Reshaping a minibinder against a Pacificibacter Hpt domain

The starting design is a 65-residue minibinder that lays two helices across a helical face of its target, an Hpt domain-containing protein from Pacificibacter. All structures and outcomes here are computed predictions; no binding was measured.

Target sequence: MINKKHSQTAIEQKLAQTLERTKQRFIVDLNHKIAEIETIQILIQNETERQNALARLAFITHRFSGIAATLGLQSIGDCAAEIEQQIASFIQTPTQLSILSGRIEKLLDLMEDAIVKAL

Starting binder: DEEEEEESEEEIEEKLMLMTQLMRIIRERVAEEMAEVGGGMTEEERQEAKREIRRRLRIEFLPPV

A model of the two together, with the target as the first chain:
Amino acid sequence: MINKKHSQTAIEQKLAQTLERTKQRFIVDLNHKIAEIETIQILIQNETERQNALARLAFITHRFSGIAATLGLQSIGDCAAEIEQQIASFIQTPTQLSILSGRIEKLLDLMEDAIVKAL
Amino acid sequence: DEEEEEESEEEIEEKLMLMTQLMRIIRERVAEEMAEVGGGMTEEERQEAKREIRRRLRIEFLPPV
Repeated sequence: MINKKHSQTAIEQKLAQTLERTKQRFIVDLNHKIAEIETIQILIQNETERQNALARLAFITHRFSGIAATLGLQSIGDCAAEIEQQIASFIQTPTQLSILSGRIEKLLDLMEDAIVKAL
Repeated sequence: DEEEEEESEEEIEEKLMLMTQLMRIIRERVAEEMAEVGGGMTEEERQEAKREIRRRLRIEFLPPV
């Protein structure tokens, strides 16, 4: 048996530490993103502000869908992808807007869960 | 070891501890106020009430920017 396990274990420990640090920094940023998304929830109810607010939300959810799963936050990534896809499909009816609002609430709950569980 | 241009591990951990504590308080208060809202609401009305309560409590617990 060759003893190469020891150097691989050290590399794996460094990678795990780097991922954990990255996750912690992402979670610290979530508080700012929660505040921004709460503002977006208000703005999407105003017809004049809606399209700009949706563009801001699409940017946030695009970033989340690209990184969150890698950090072990799969549910945030999946929920963000659903929101991004809905924005891309156009939102024109009160029913579509209501569905979006529910998805935003789910995303906010998941983000809060991640913060509460960070320690 | 440390990254000079980014927050130290201590600073990140302090922020996480504060954020975790504040978020737990906010979630508890939201649940308490939602229990006081009572029945007779549609699910949509209930979610709107929850959003308003959460937004107000975040403003009350976080300093103004």

The binder's first helix rests Leu16, Met19 and Met23 on a patch that includes target Val28, Ile115 and Val116. Its second helix offers positive side chains to target Glu38, Glu105, Asp109 and Glu112. Each variant changes the baseline, the best binder so far, and only improvements carry forward.

Problem: Binder Met23 packs against target Glu112, Ile115 and Val116, Arg27 pairs with target Asp113, and Arg55 touches target Ile42. What do M23L, R27Q and R55Q do to affinity?

Solution: They sharply lower predicted affinity. The variant cannot be placed reliably, perhaps because packing and charge pairing suffer together.

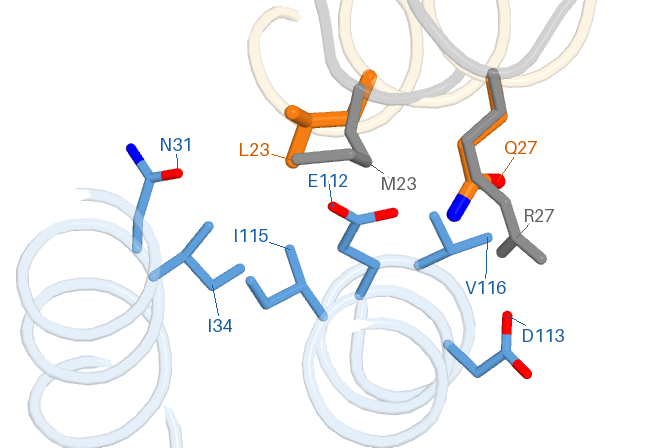
M23L and R27Q near target Glu112, Asp113 and Val116, with old side chains gray, new ones orange and target residues blue. In every panel, a dashed line is a polar contact in that particular model; a bond that most other predictions lack is treated as absent in the text.

Problem: Binder Lys15 rests on target Val28, and Gln47 grazes target Glu105. With K15V and Q47I, is binding tighter, looser or the same?

Solution: Looser, in the prediction, with no dependable placement. Both new side chains branch near the backbone, which may strain the helices.

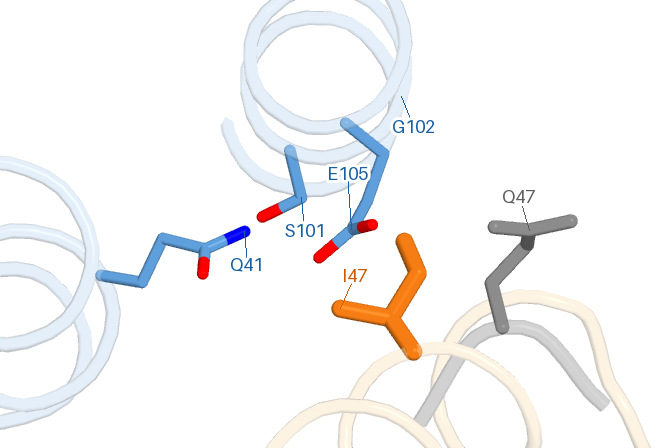
Q47I near target Gln41 and Glu105.

Problem: Binder Asp1 has no lasting contact, while Glu3 pairs with target Arg25. Are D1S and E3P likely to reinforce the interaction?

Solution: No, it is predicted to stay much as it is. Neither new residue holds the target, so that salt bridge seems dispensable.

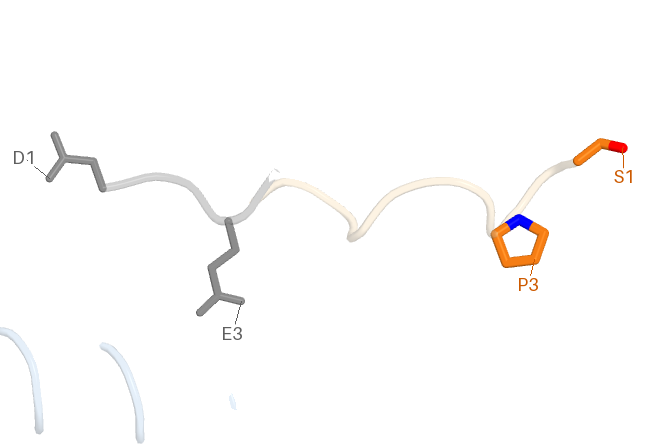
D1S and E3P, with the old binder laid onto the new pose.

Problem: Binder Ile12 lies against target Gln24 and Arg25. What is the effect of I12V on binding?

Solution: Neutral, as modelled. Valine keeps both partners, suggesting that isoleucine's extra carbon adds little.

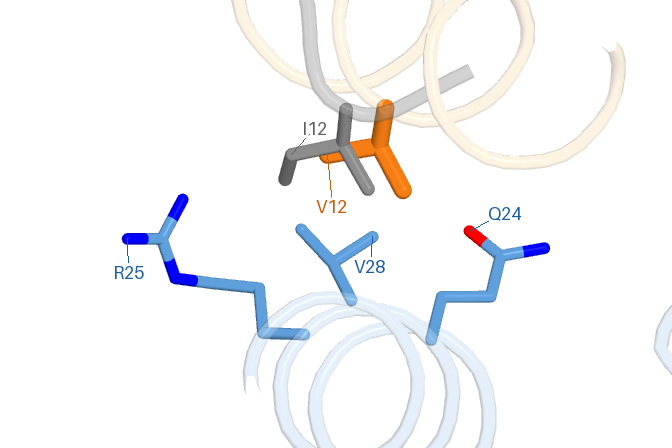
I12V beside target Gln24, Arg25 and Val28.

Problem: Binder Met23 covers target Ile115 and Val116, while Arg58 hydrogen-bonds to target Asn31 and pairs with target Glu38. Is binding gained or reduced with M23Q and R58A?

Solution: Predicted binding is greatly reduced, and no clear pose emerges. Polar glutamine may suit the greasy patch poorly, and alanine cannot supply arginine's polar links.

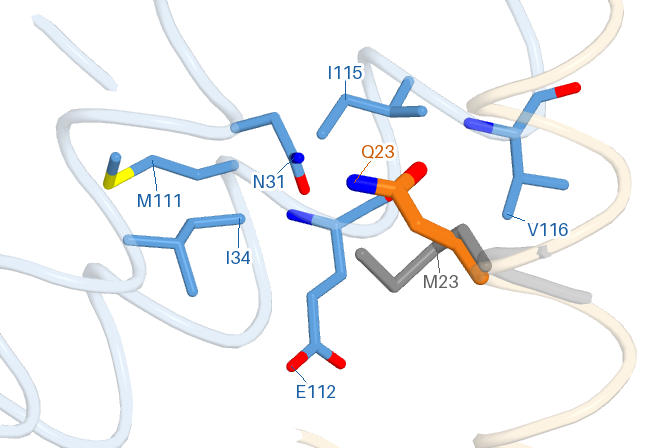
M23Q laid onto the earlier pose, near target Ile115 and Val116.

Problem: Binder Glu44 just brushes target Ser98. What does E44D do to affinity?

Solution: Nothing meaningful; computed affinity holds steady. The shorter aspartate loses a contact that was probably marginal.

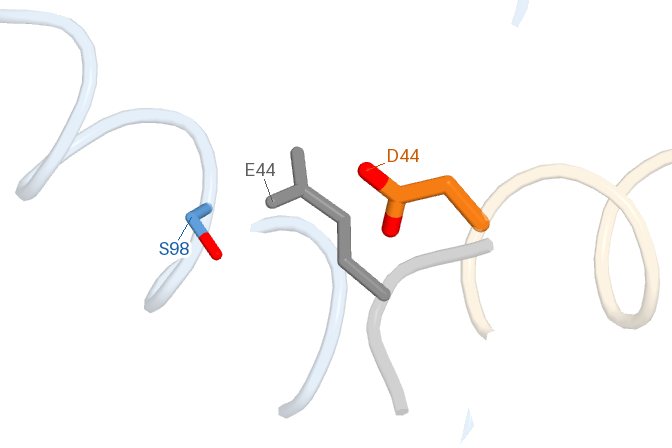
E44D near target Ser98.

Problem: Binder Glu9 forms a salt bridge with target Arg21, as Lys50 does with target Asp109. Do E9M and K50F give tighter, looser or the same binding?

Solution: Far looser, by prediction. The placement becomes uncertain, plausibly because nonpolar side chains cannot maintain either charge pair.

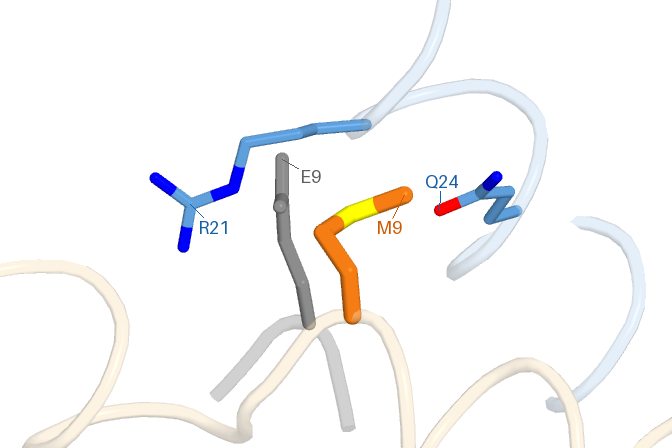
E9M near target Arg21 and Gln24.

Problem: Binder Arg27 and Arg51 pair with target Asp113 and Glu105, respectively. Are R27T and R51N likely to reinforce the interaction?

Solution: No, it is predicted to be badly undermined, with no settled pose. Short, neutral side chains probably serve this acidic surface poorly.

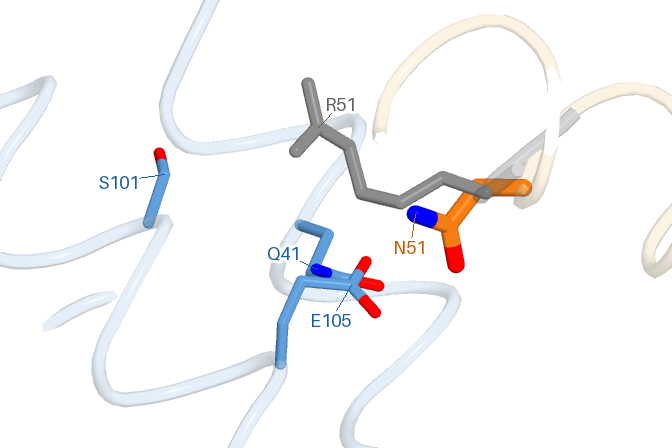
R51N laid onto the earlier pose, near target Gln41 and Glu105.

Problem: Binder Ile12 touches target Gln24 and Arg25, and Arg51 meets target Gln41 and Glu105. What is the effect of I12D with R51N?

Solution: Strongly negative for modelled binding. No trustworthy pose remains; lost packing, a lost salt bridge or both could be responsible.

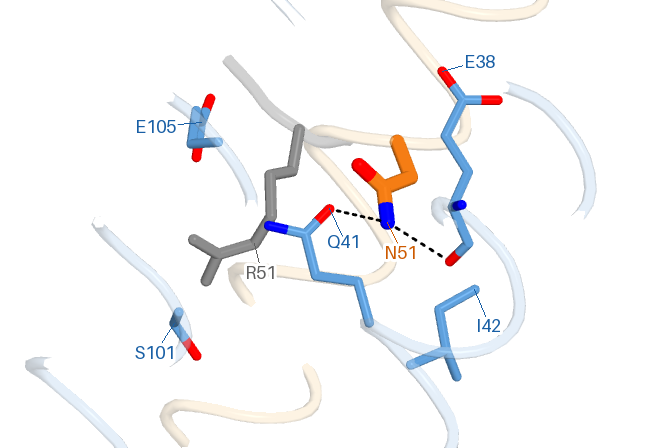
R51N near target Glu38, Gln41 and Glu105.

Problem: Binder Glu7 grazes target Arg25, Ile12 rests on target Gln24 and Arg25, and Leu62 skims target Asn31. Is binding gained or reduced with E7L, I12Y and L62F?

Solution: Gained, in the prediction, and this becomes the baseline. Binder Leu7 has no steady partner, Tyr12 lies on target Arg25, and Phe62 settles against target Asn31. The rings may offer broader packing surfaces, though no change is tested alone.

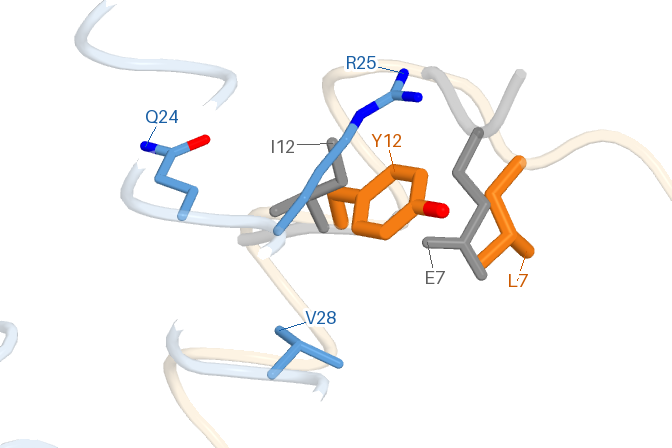
I12Y and E7L near target Gln24, Arg25 and Val28.

Problem: Binder Glu43 has no regular contact with the target. What does E43F do to affinity?

Solution: It lowers expected affinity steeply, leaving the pose unresolved. The contacts do not explain this.

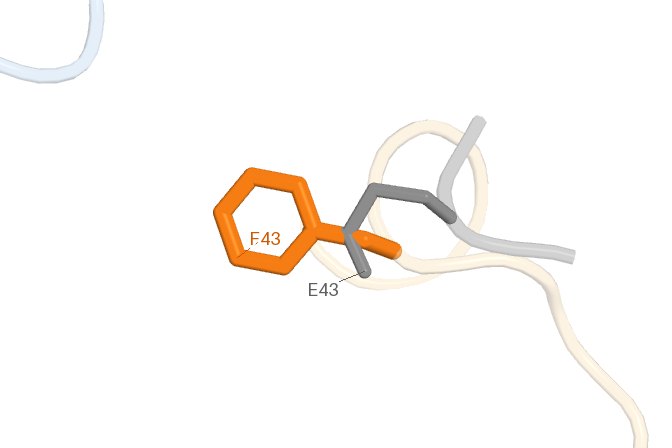
E43F, with no target residue close enough to draw.

Problem: Binder Thr20 hydrogen-bonds to the backbone of target Ile115, while Glu44 has no steady partner. Give a verdict on T20S with E44L: tighter, looser or the same?

Solution: Tighter, as computed, so both join the baseline. Binder Ser20 bonds to the backbones of target Ile115 and Val116, while Leu44 stays unengaged. Elsewhere, binder Glu6 gains target Arg25 and Arg51 gains target Gln41. The smaller serine may position its hydroxyl better, but its share is not isolated.

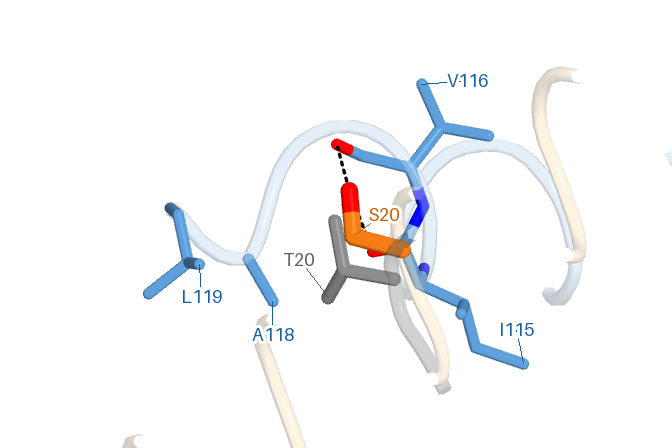
T20S beside target Ile115, Val116 and Leu119.

Problem: Binder Arg54 forms salt bridges with target Glu38, Glu105 and Glu112. Is R54L likely to reinforce the interaction?

Solution: No, predicted binding is about the same. Leucine leans on target Glu112, and binder Arg51 now reaches target Glu38. Such adjustments may offset the lost bridges.

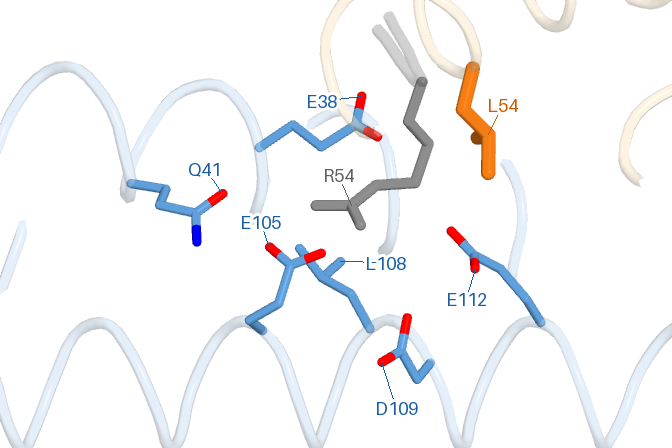
R54L among target Glu38, Glu105 and Glu112.

Problem: Binder Glu6 pairs with target Arg21 and Arg25, while Glu9 lightly touches target Arg21. What is the effect of E6A with E9Q?

Solution: Neutral, by prediction. Binder Ala6 loses contact, while Gln9 hydrogen-bonds to target Gln24, possibly compensating.

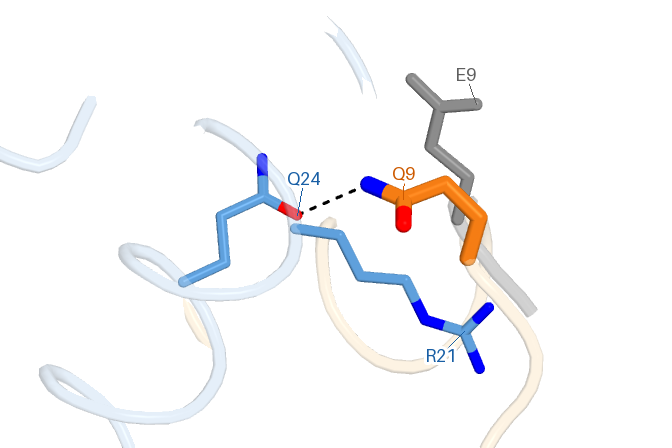
E9Q near target Arg21 and Gln24.

Problem: Binder Arg27 pairs with target Glu112 and Asp113, and Lys50 with target Asp109. Is binding gained or reduced with R27Q and K50I?

Solution: Modelled binding is heavily reduced. Binder Gln27 only skims target Glu112 and Val116, Ile50 has no steady partner, and Arg58 loses its hydrogen bonds to target Asn31. Removing positive charge opposite these acids is the likely cost.

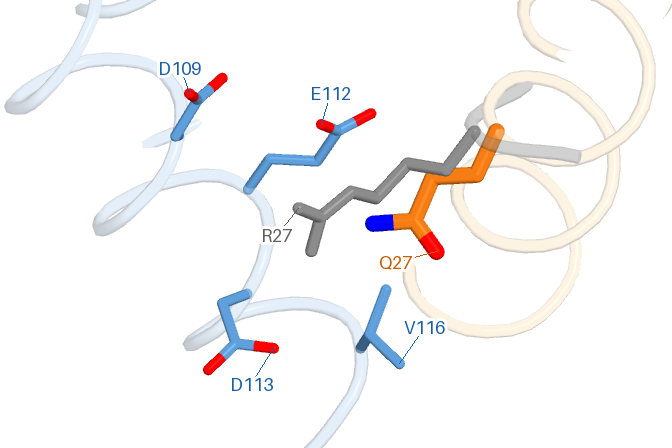
R27Q near target Glu112, Asp113 and Val116.

Problem: Binder Leu16 nestles against target Gln24, Ile27 and Val28, and Met23 against target Glu112, Ile115 and Val116. What do L16F and M23K do to affinity?

Solution: Predicted affinity falls drastically, with no reliable pose. The ring may crowd its site, and lysine may bring charge onto nonpolar surface.

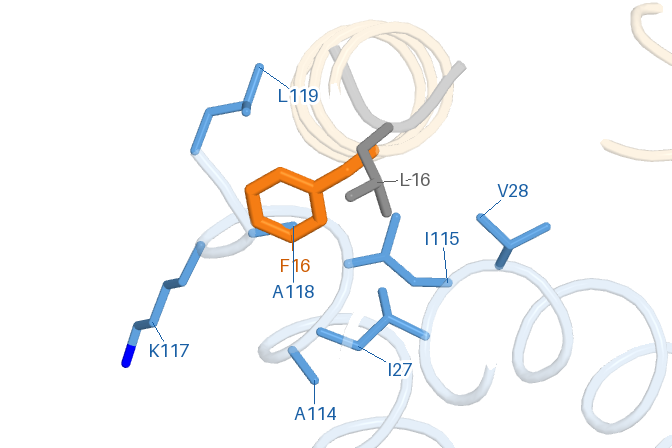
L16F laid onto the earlier pose, near target Ile27, Val28 and Ile115.

Problem: Binder Arg54 still bridges to target Glu38, Glu105 and Glu112. Give a verdict on R54A: tighter, looser or the same?

Solution: Tighter, as modelled, making this the baseline. Alanine hardly reaches target Glu112, but binder Lys50 gains a salt bridge to target Glu105, and Arg51 another to target Glu38. Leucine also removed the charge, without benefit, so alanine's small size may be what lets these neighbors pair better.

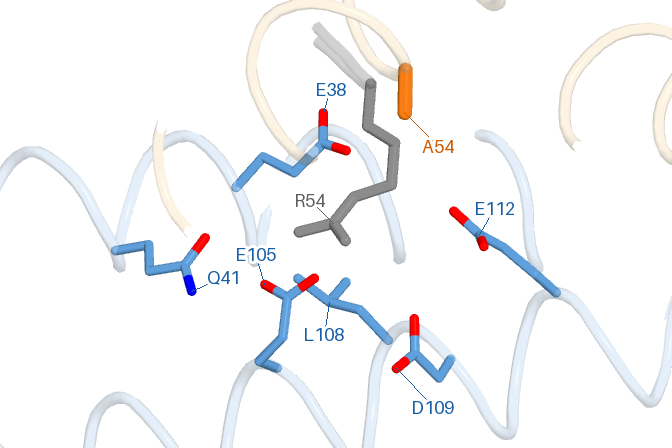
R54A among target Glu38, Glu105 and Glu112.

Problem: Binder Arg51 now rests on target Leu108 and pairs with target Glu38, Glu105, Asp109 and Glu112. Is R51K likely to reinforce the interaction?

Solution: No, it is expected to be severely undermined, and the pose becomes uncertain. Lysine keeps the charge, so arginine's reach and broad, forked tip probably matter for spanning these acids.

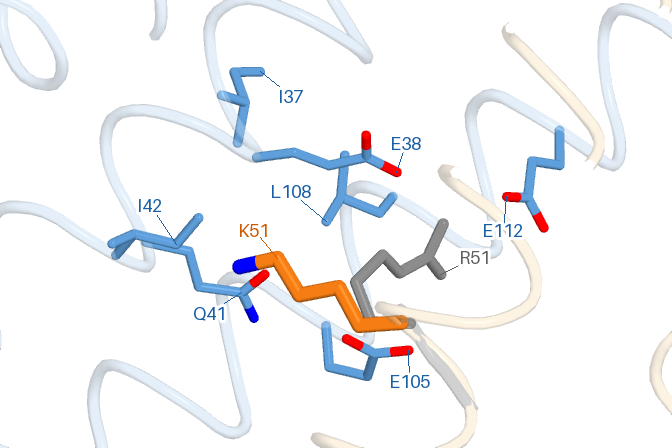
R51K laid onto the earlier pose, near target Glu38, Glu105 and Leu108.

Problem: Binder Asp1 has no steady partner, while Tyr12 covers target Gln24, Arg25 and Val28 and hydrogen-bonds to that arginine. What is the effect of D1S with Y12V?

Solution: Positive for predicted binding, and both are kept. Binder Ser1 stays free, Val12 touches target Gln24 and Arg25, and Glu9 regains its salt bridge to target Arg21. Valine may help the helix settle, but I12V was neutral earlier, as was D1S with E3P, so the cause is uncertain.

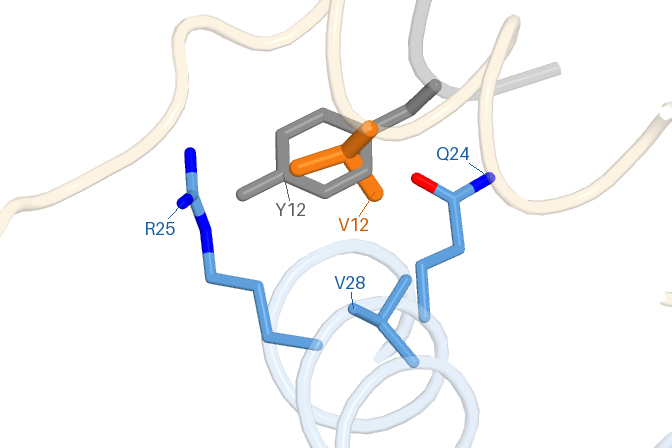
Y12V beside target Gln24, Arg25 and Val28.

This last variant is the best overall and is predicted to bind far better than the start. It carries D1S, E7L, I12V, T20S, E44L, R54A and L62F.

Final binder: SEEEEELSEEEVEEKLMLMSQLMRIIRERVAEEMAEVGGGMTELERQEAKREIARRLRIEFFPPV

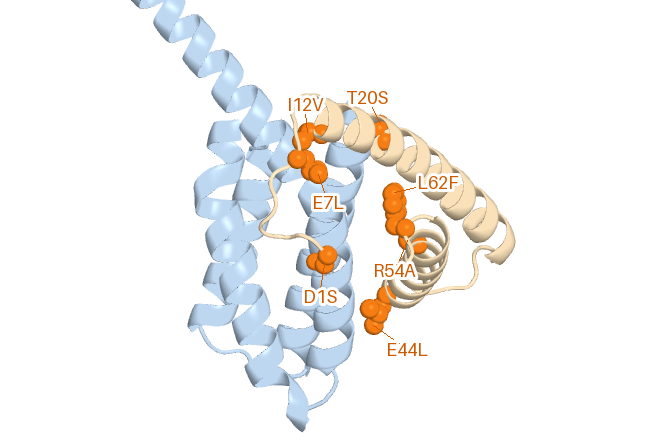
The final complex, with the target pale blue, the binder pale orange and side chains that differ from the start as orange spheres.

The predictions favor a binder that combines nonpolar packing with well-placed positive charge. On the first helix, that means Leu16, Met19 and Met23 over the target patch around Val28, Ile115 and Val116, and Arg27 facing target Glu112 and Asp113. On the second, it means arginine specifically at 51, amid the target's acids, supported by Lys50 and Arg58, with a small residue at 54. Binder Val12, backbone-bonding Ser20 and aromatic Phe62 also fit, though each arrived alongside other changes.

The predictions argue against lysine at binder position 51 and phenylalanine at 43. With less certainty, because the changes came in combination, they also discourage replacing binder Met23, enlarging Leu16, or removing the positive charge at 27, 50 or 58.